Side-chain swaps in a minibinder against an anti-sigma factor antagonist

The starting design is an 82-residue minibinder that lays two helices against an anti-sigma factor antagonist from the Bacteroidota/Chlorobiota group. Every structure and every effect on binding described here is a computational prediction rather than a measurement.

Target sequence: MQFSEERTGKFYVLNVSGRLDASTSSSFEEKLTSIIDSGEKNILINFKELDYISSMGLRVLLQAAKKVKVSQGSISLCEMKDNILEVFDIAGFTQVFQIYKTYNDAVA

Starting binder sequence: SPLPLTPEERRARRELEELRAHVRSKRREKEAEFAAEAARNGETPEYRRERRRVERKFDDVEEVLDFVEEDMEEEERERQQQ

Modelled complex:
């Protein structure tokens, strides 16, 4: 699992690649916690290179969203592959997160 | 005596129940789709693989909701001890 970070417009952007599963979820949690604790309030996670997300990955994401909301911020998501978006649709998380189809839609 | 749930805690429990209801509804929809596919084409190996894949997705989502519930209950218990 690899991360890259950038700032574009109002967003602190976290690009994730590979798989979010039980073996990688702690790294994802540490990265998100570090960003939130640094004071970033508008976080965009780019899932373009993400191939899989497990229940542990989803748990980390929800916990981070709750944590950043305490600081009056939000987590937005973009570039989900269809198999990933299906999981979010099944869970009802399309009502929980602001989801953009493309990166350009999010940062415009 | 135990403190009642706060308005925020009650809202969180209602939202979780709404998510669980959403998941149950989606599972019923997918089950109906699989039943229709089996009626048309039988239970081929491709059908069985896809059904297992979809079942695992629902199980994974239910597990996430179980984690959410556990986290809520722990926060409620911690508030009761303050």
């Amino acid at each position: 699992m690899q991360f890259s970070e950038e700032r574009t417009g109002k967003f602190y952007v976290l690009n994730v690649s590979g798989r979010l599963d039980a073996s990688t979820s702690s790294s994802f949690e540490e990265k998100l916690t570090s960003i939130i604790d640094s004071g970033e309030k508008n976080i965009l996670i780019n899932f373009k290179e993400l191939d899989y997300i497990s229940s542990m990955g989803l748990r980390v994401l929800l916990q981070a969203a709750k944590k950043v909301k305490v600081s009056q911020g939000s987590i937005s998501l973009c570039e989900m592959k269809d198999n990933i978006l299906e999981v979010f649709d099944i869970a009802g998380f399309t009502q929980v997160f602001q989801i953009y189809k493309t990166y350009n839609d999010a940062v415009a | 005596s135990p403190l009642p749930l706060t308005p925020e805690e009650r809202r969180a429990r209602r939202e979780l129940e709404e998510l669980r209801a959403h998941v149950r509804s989606k599972r019923r929809e997918k089950e109906a789709e699989f039943a229709a596919e089996a009626a048309r084409n039988g239970e081929t190996p491709e059908y069985r693989r896809e059904r297992r894949r979809v079942e695992r997705k629902f199980d994974d989502v239910e597990e996430v909701l179980d984690f959410v519930e556990e986290d809520m209950e722990e926060e409620e218990r911690e508030r009761q001890q303050q």

The binder's first helix sets Leu19, His22 and Lys26 against the target's stretch from Asp89 to Gly92. His22 hydrogen-bonds to the backbone there, and Lys26 forms a salt bridge with Asp89.

The second helix covers more ground. At one end, its Arg53 and Lys57 pair with the target's Glu86. In the middle, its Phe58, Val61, Glu63, Val64 and Phe67 lie across a largely nonpolar surface that includes the target's Ser55, Met56, Leu58, Ile90 and Ala91. At the other end, its Asp71 and Glu75 pair with the target's Arg59 and Lys66, respectively.

Each variant is built on the working design, meaning the best one so far, and is compared with it. Swaps always refer to positions in the binder.

1. V54T: predicted binding improves over the working design. Position 54 lies in the second helix, and neither valine nor threonine makes steady contact with the target from there. Threonine keeps the branched shape but replaces a methyl group with a hydroxyl, which may suit a site exposed to water. The contacts themselves do not explain the gain. Thr54 is carried forward.

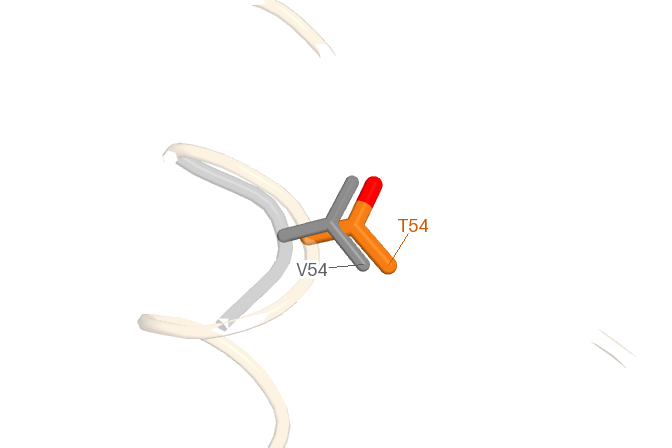
The V54T swap, with the old side chain in gray and the new one in orange; target residues, blue in these close-ups, are too distant to be drawn here. Only one of the repeated predictions is pictured each time, with dashes for its possible hydrogen bonds; the discussion ignores those that don't recur across predictions.

2. F67L pushes predicted binding downward. The binder's Phe67, in the second helix, rests against the target's Ser55, Met56 and Arg59. Leucine still reaches Ser55 and Arg59 but loses Met56, and added packing between the binder's Lys57 and the target's Glu86 does not make up the difference. A broad aromatic ring probably covers this patch better than a smaller aliphatic group can. Phe67 stays.

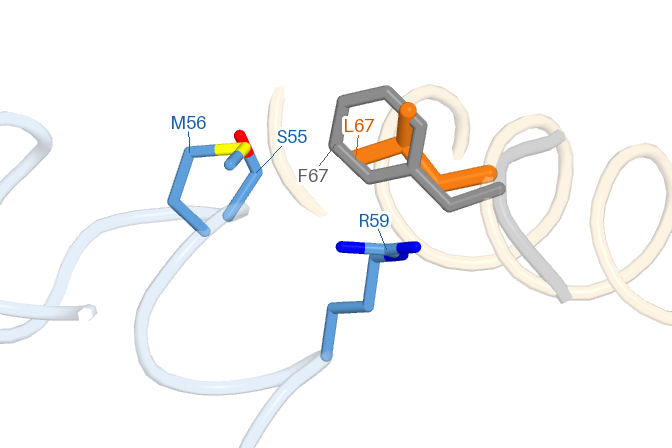
The F67L swap beside the target's Ser55, Met56 and Arg59.

3. The modeled complex suggests that E75Q leaves binding about where it is. The binder's Glu75, toward the end of the second helix, forms a salt bridge with the target's Lys66, whereas neutral glutamine only grazes that lysine. The bridge from the binder's Asp71 to the target's Arg59 also disappears. Ion pairs at the rim of an interface compete with water, which may be why losing these costs so little. The working design keeps Glu75.

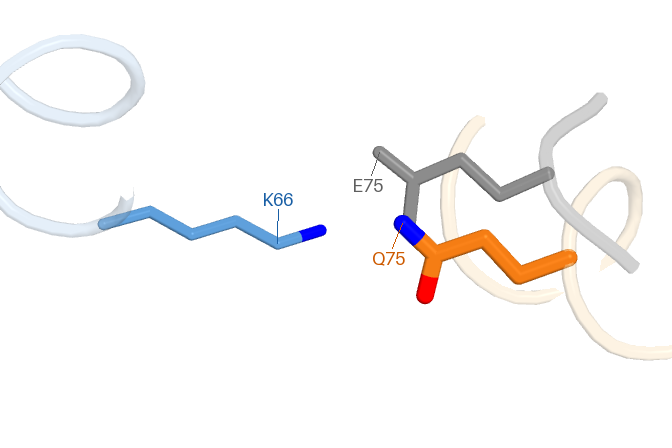
The E75Q swap beside the target's Lys66.

4. K57E: predicted binding deteriorates. In the second helix, the binder's Lys57 pairs with the target's Glu86 and lays its carbon chain against Val87 and Ile90. Glutamate keeps the Val87 contact, loses Ile90 and brings a negative charge close to Glu86. The binder's Arg53 picks up a salt bridge to Glu86, but repulsion between the two acids appears to outweigh it. The swap is dropped.

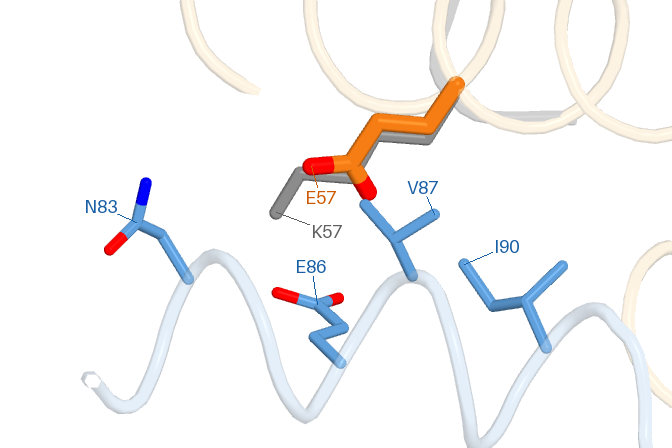
The K57E swap among the target's Asn83, Glu86, Val87 and Ile90.

5. F58V moves predicted binding upward. Both the old phenylalanine and the new valine touch the target's Ile90 from the second helix. The difference appears in the binder's first helix, where His22 gains a hydrogen bond to the backbone of the target's Gly92 and Lys26 gains contact with Ile90. One reasonable inference is that removing the bulky ring lets that helix settle more snugly on the target. Val58 joins the working design.

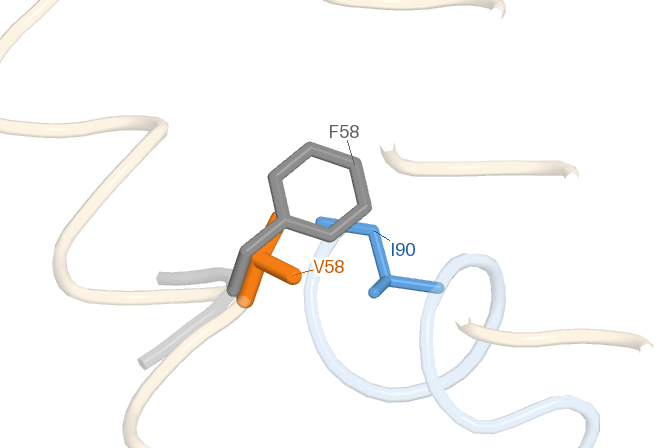
The F58V swap beside the target's Ile90.

6. The modeling suggests that V61E greatly loosens binding. The binder's Val61 sits in the middle of the second helix, against the target's Ile90 and Ala91. With glutamate there, the binder has no reliably predicted placement, so new contacts cannot be described. The likely trouble is that a carboxylate must give up its water to enter this nonpolar site and finds no charged partner in return. Val61 is retained.

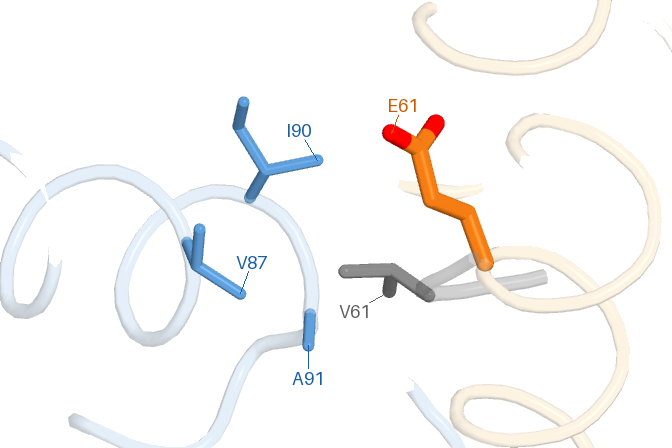
The V61E swap near the target's Val87, Ile90 and Ala91.

7. V64M: computed binding improves. In the working design, the binder's Val64 touches the target's Leu58 and Arg59 from the second helix. Methionine keeps both contacts and adds Ser55 and Phe93. Its side chain is longer, unbranched and flexible, so it plausibly fills a hydrophobic recess that valine is too short to occupy. Met64 is carried forward.

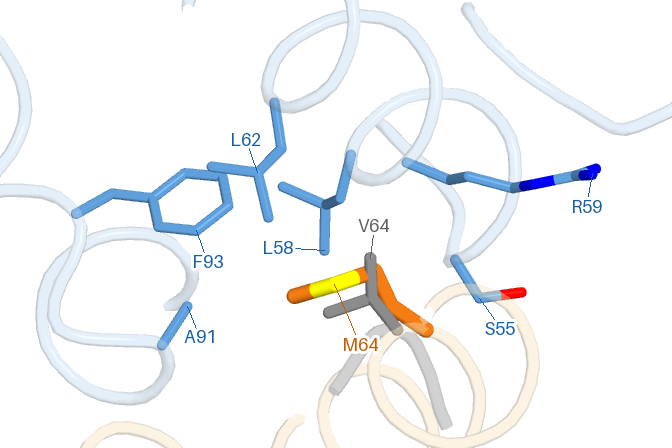
The V64M swap among the target's Ser55, Leu58, Arg59, Leu62, Ala91 and Phe93.

8. Together, L19R/V58F sends predicted binding downward. The binder's Leu19, in the first helix, only brushes the target's Leu62 and Ala91. Arginine makes more contact, hydrogen-bonding to the backbone of Ala91 and Gly92 and lying against Ala91 and Phe93. The restored Phe58 touches the target's Ile90, as valine does, but the binder's Lys26 loses its own contact with Ile90. That reverses a gain seen in variant 5 and casts suspicion on the ring, although the cost of partly burying an arginine could also contribute. Neither swap is kept.

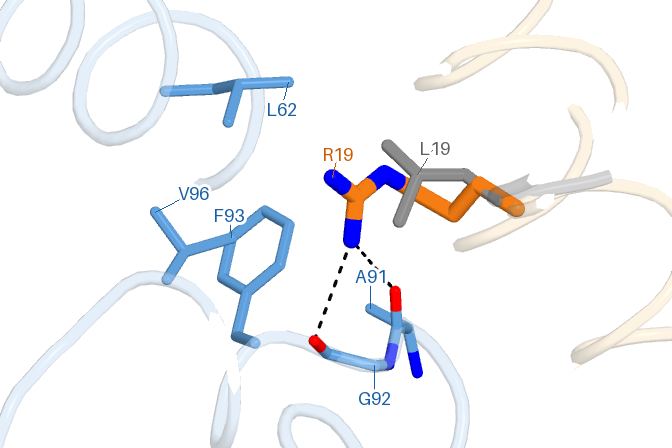
The L19R swap among the target's Leu62, Ala91, Gly92, Phe93 and Val96.

9. The modeled complex suggests that L19A makes little difference to binding. Shortening the binder's Leu19 to alanine removes its glancing contacts with the target's Leu62 and Ala91 and leaves no steady contact in their place. Cutting a side chain back to a methyl group reveals what the rest of it contributes, and here that seems to be very little. The working design keeps Leu19.

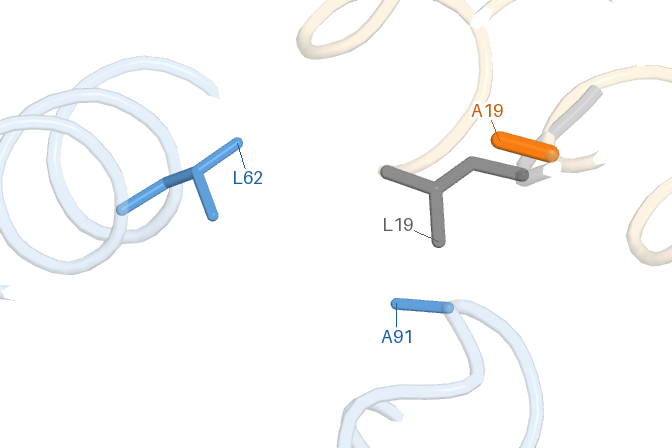
The L19A swap near the target's Leu62 and Ala91.

10. K26R/D60Y: predicted binding falls below that of the working design. At position 26 in the first helix, arginine does what lysine does, pairing with the target's Asp89 and touching Ile90. In the second helix, the binder's Asp60 scarcely reaches the target's Tyr52 and Ser55, while tyrosine both packs against Tyr52 and hydrogen-bonds to it. These contacts do not account for the decline, and neither swap can be blamed individually. Both are discarded.

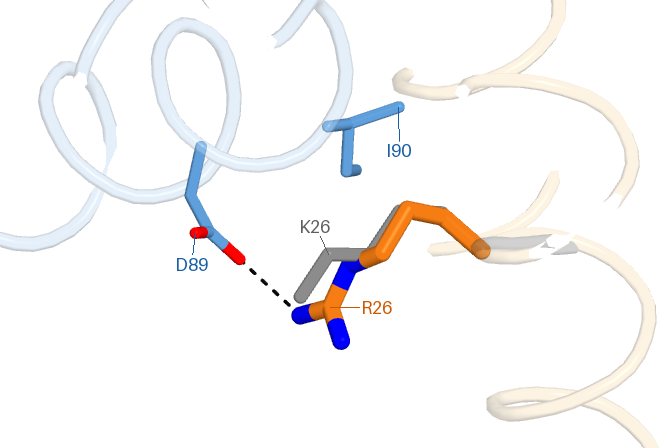
The K26R swap beside the target's Asp89 and Ile90.

11. V61F drives predicted binding sharply downward. Phenylalanine keeps the valine's contacts with the target's Ile90 and Ala91 and adds Ser55, Leu58 and Val87. Its neighbors in the binder lose out, however: Lys57 comes off the target's Val87, Val58 off Ile90, and Glu63 off Ser55. The ring probably overfills the site and props the second helix away from the surface. Taken with variant 6, this suggests that position 61 needs a side chain that is both nonpolar and compact. Val61 stays.

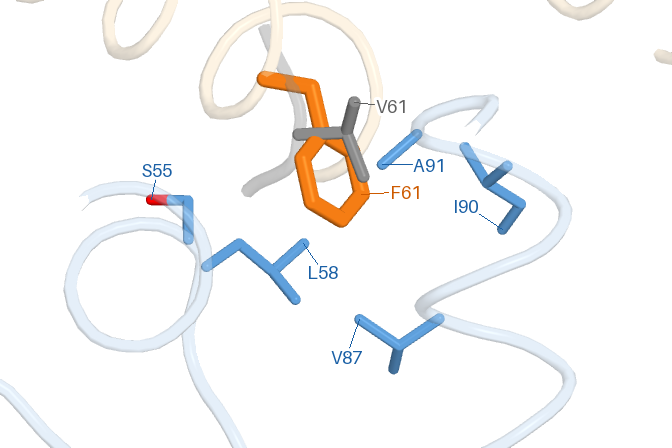
The V61F swap among the target's Ser55, Leu58, Val87, Ile90 and Ala91.

12. The modeling suggests that K57F/E63Q loosens binding. Phenylalanine at 57 lies against the target's Val87 and Ile90 but cannot make the lysine's salt bridge to Glu86. Glutamine at 63 loses the glutamate's contact with the target's Ser55. Elsewhere in the binder, Val23 gains contact with the target's Ala91, while Val58 and Val61 lose Ile90 and Met64 loses Leu58. The second helix seems to sit less well, though the effect cannot be assigned to one swap. The working design is unchanged.

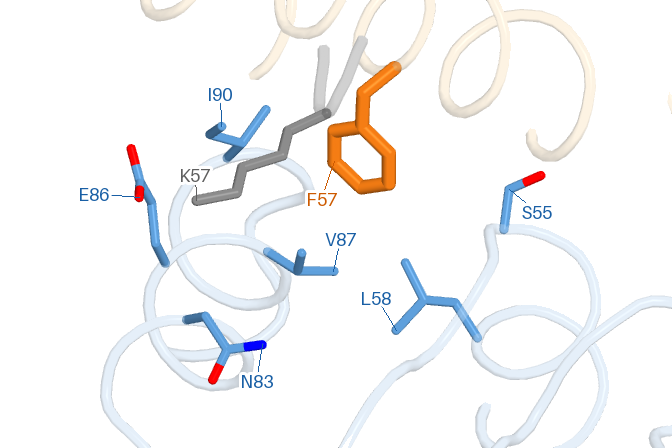
The K57F swap near the target's Ser55, Leu58, Asn83, Glu86, Val87 and Ile90.

13. K26P: predicted binding deteriorates severely. The binder's Lys26 normally pairs with the target's Asp89 and rests on Ile90, but with proline the complex cannot be modeled with confidence. Proline lacks both the charge and the backbone NH needed for helical hydrogen bonding, so it probably distorts the first helix as well as removing the salt bridge. The result therefore says little about the value of the bridge alone. Lys26 is retained.

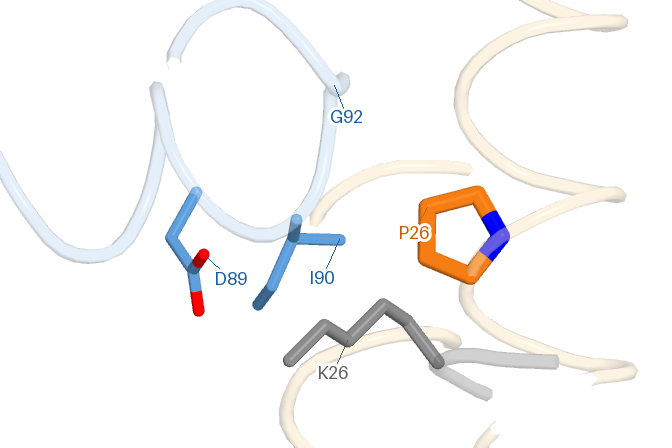
The K26P swap near the target's Asp89, Ile90 and Gly92.

14. V23F/D60I pushes predicted binding upward. In the first helix, phenylalanine at 23 touches the target's Ile90, as valine does, but offers a larger surface. In the second, isoleucine replaces the marginal contacts of Asp60 with packing against the target's Tyr52, Ser54 and Ser55. The binder's Val58 loses contact with Ile90. Broader nonpolar coverage is a plausible reason for the gain, but the two swaps share the credit because neither is tested alone. Both enter the working design.

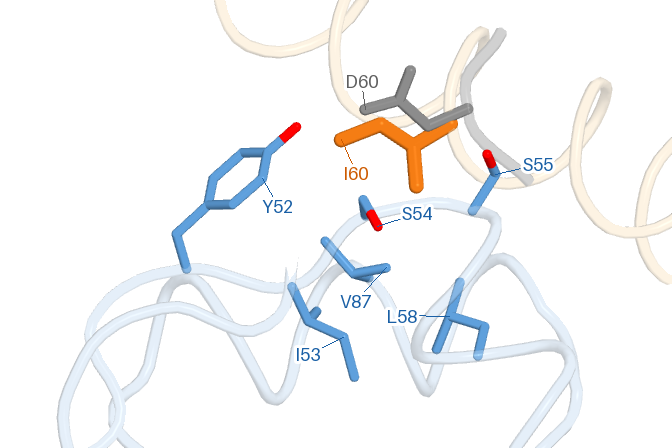
The D60I swap near the target's Tyr52, Ile53, Ser54, Ser55, Leu58 and Val87.

15. The modeled complex suggests that K57Q leaves binding essentially unchanged. The binder's Lys57 now lies against the target's Asn83, Glu86 and Val87 and forms a salt bridge with Glu86. Glutamine gives up the bridge and the Asn83 contact while still touching Glu86 and Val87. Read alongside variant 4, this implies that avoiding a negative charge here matters more than supplying a positive one. The working design keeps Lys57.

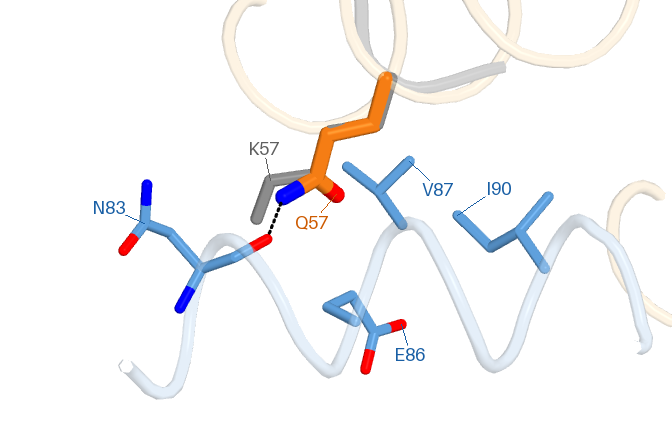
The K57Q swap among the target's Asn83, Glu86, Val87 and Ile90.

16. E73D: predicted binding holds steady. Position 73 lies in the second helix, and neither acid makes lasting contact with the target. The swap preserves the charge and shortens the side chain by one carbon, a change the interface seems not to register. Glu73 stays.

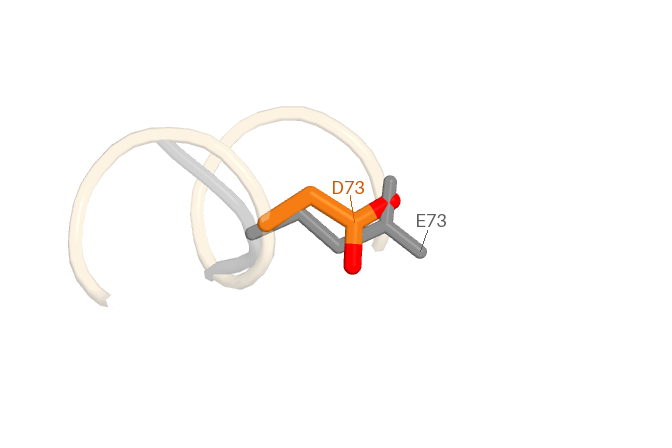
The E73D swap, with no target residue near enough to be drawn.

The best design overall is variant 14, which carries V23F/V54T/F58V/D60I/V64M. Its predicted binding is far better than that of the starting design, and its interface is modeled with confidence.

Final binder sequence: SPLPLTPEERRARRELEELRAHFRSKRREKEAEFAAEAARNGETPEYRRERRRTERKVDIVEEMLDFVEEDMEEEERERQQQ

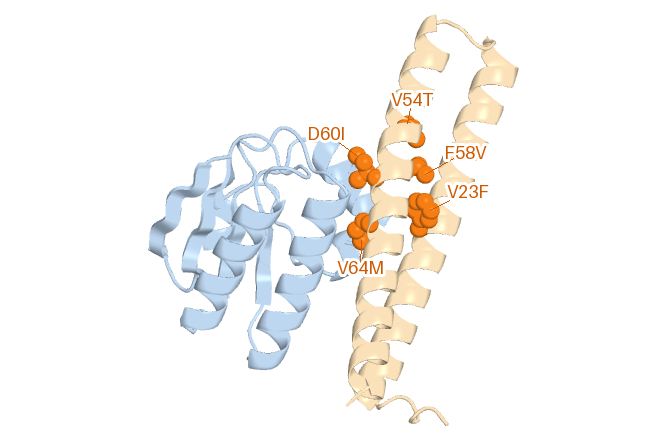
The whole final complex, with the target in pale blue, the binder in pale orange and the side chains that differ from the start as orange spheres.

The predictions favor a closely fitted hydrophobic center on the binder's second helix, with each side chain sized to its site. Position 61 does best with compact valine against the target's Ile90 and Ala91. Position 64 benefits from methionine's reach toward the target's Leu58 and Phe93, and position 67 prefers an aromatic ring over the target's Ser55, Met56 and Arg59. Valine is favored over phenylalanine at 58. Phe23 on the target's Ile90 and Ile60 by the target's Tyr52 are favored as a pair, while Thr54 helps without steady contact.

Around this center, the favored design keeps an unbroken first helix, with His22 bonding to the target's backbone and Lys26 paired with the target's Asp89. Its Lys30 and Lys57 face the target's Glu86, and its Asp71 meets the target's Arg59, although neutral glutamine serves about as well at 57. Binder positions 19, 73 and 75 tolerate the mild single swaps tried there. Above all, the predictions advise against an acid or a bulky ring at 61 and proline at 26, and to a lesser degree against a negative charge at 57 or a smaller side chain at 67.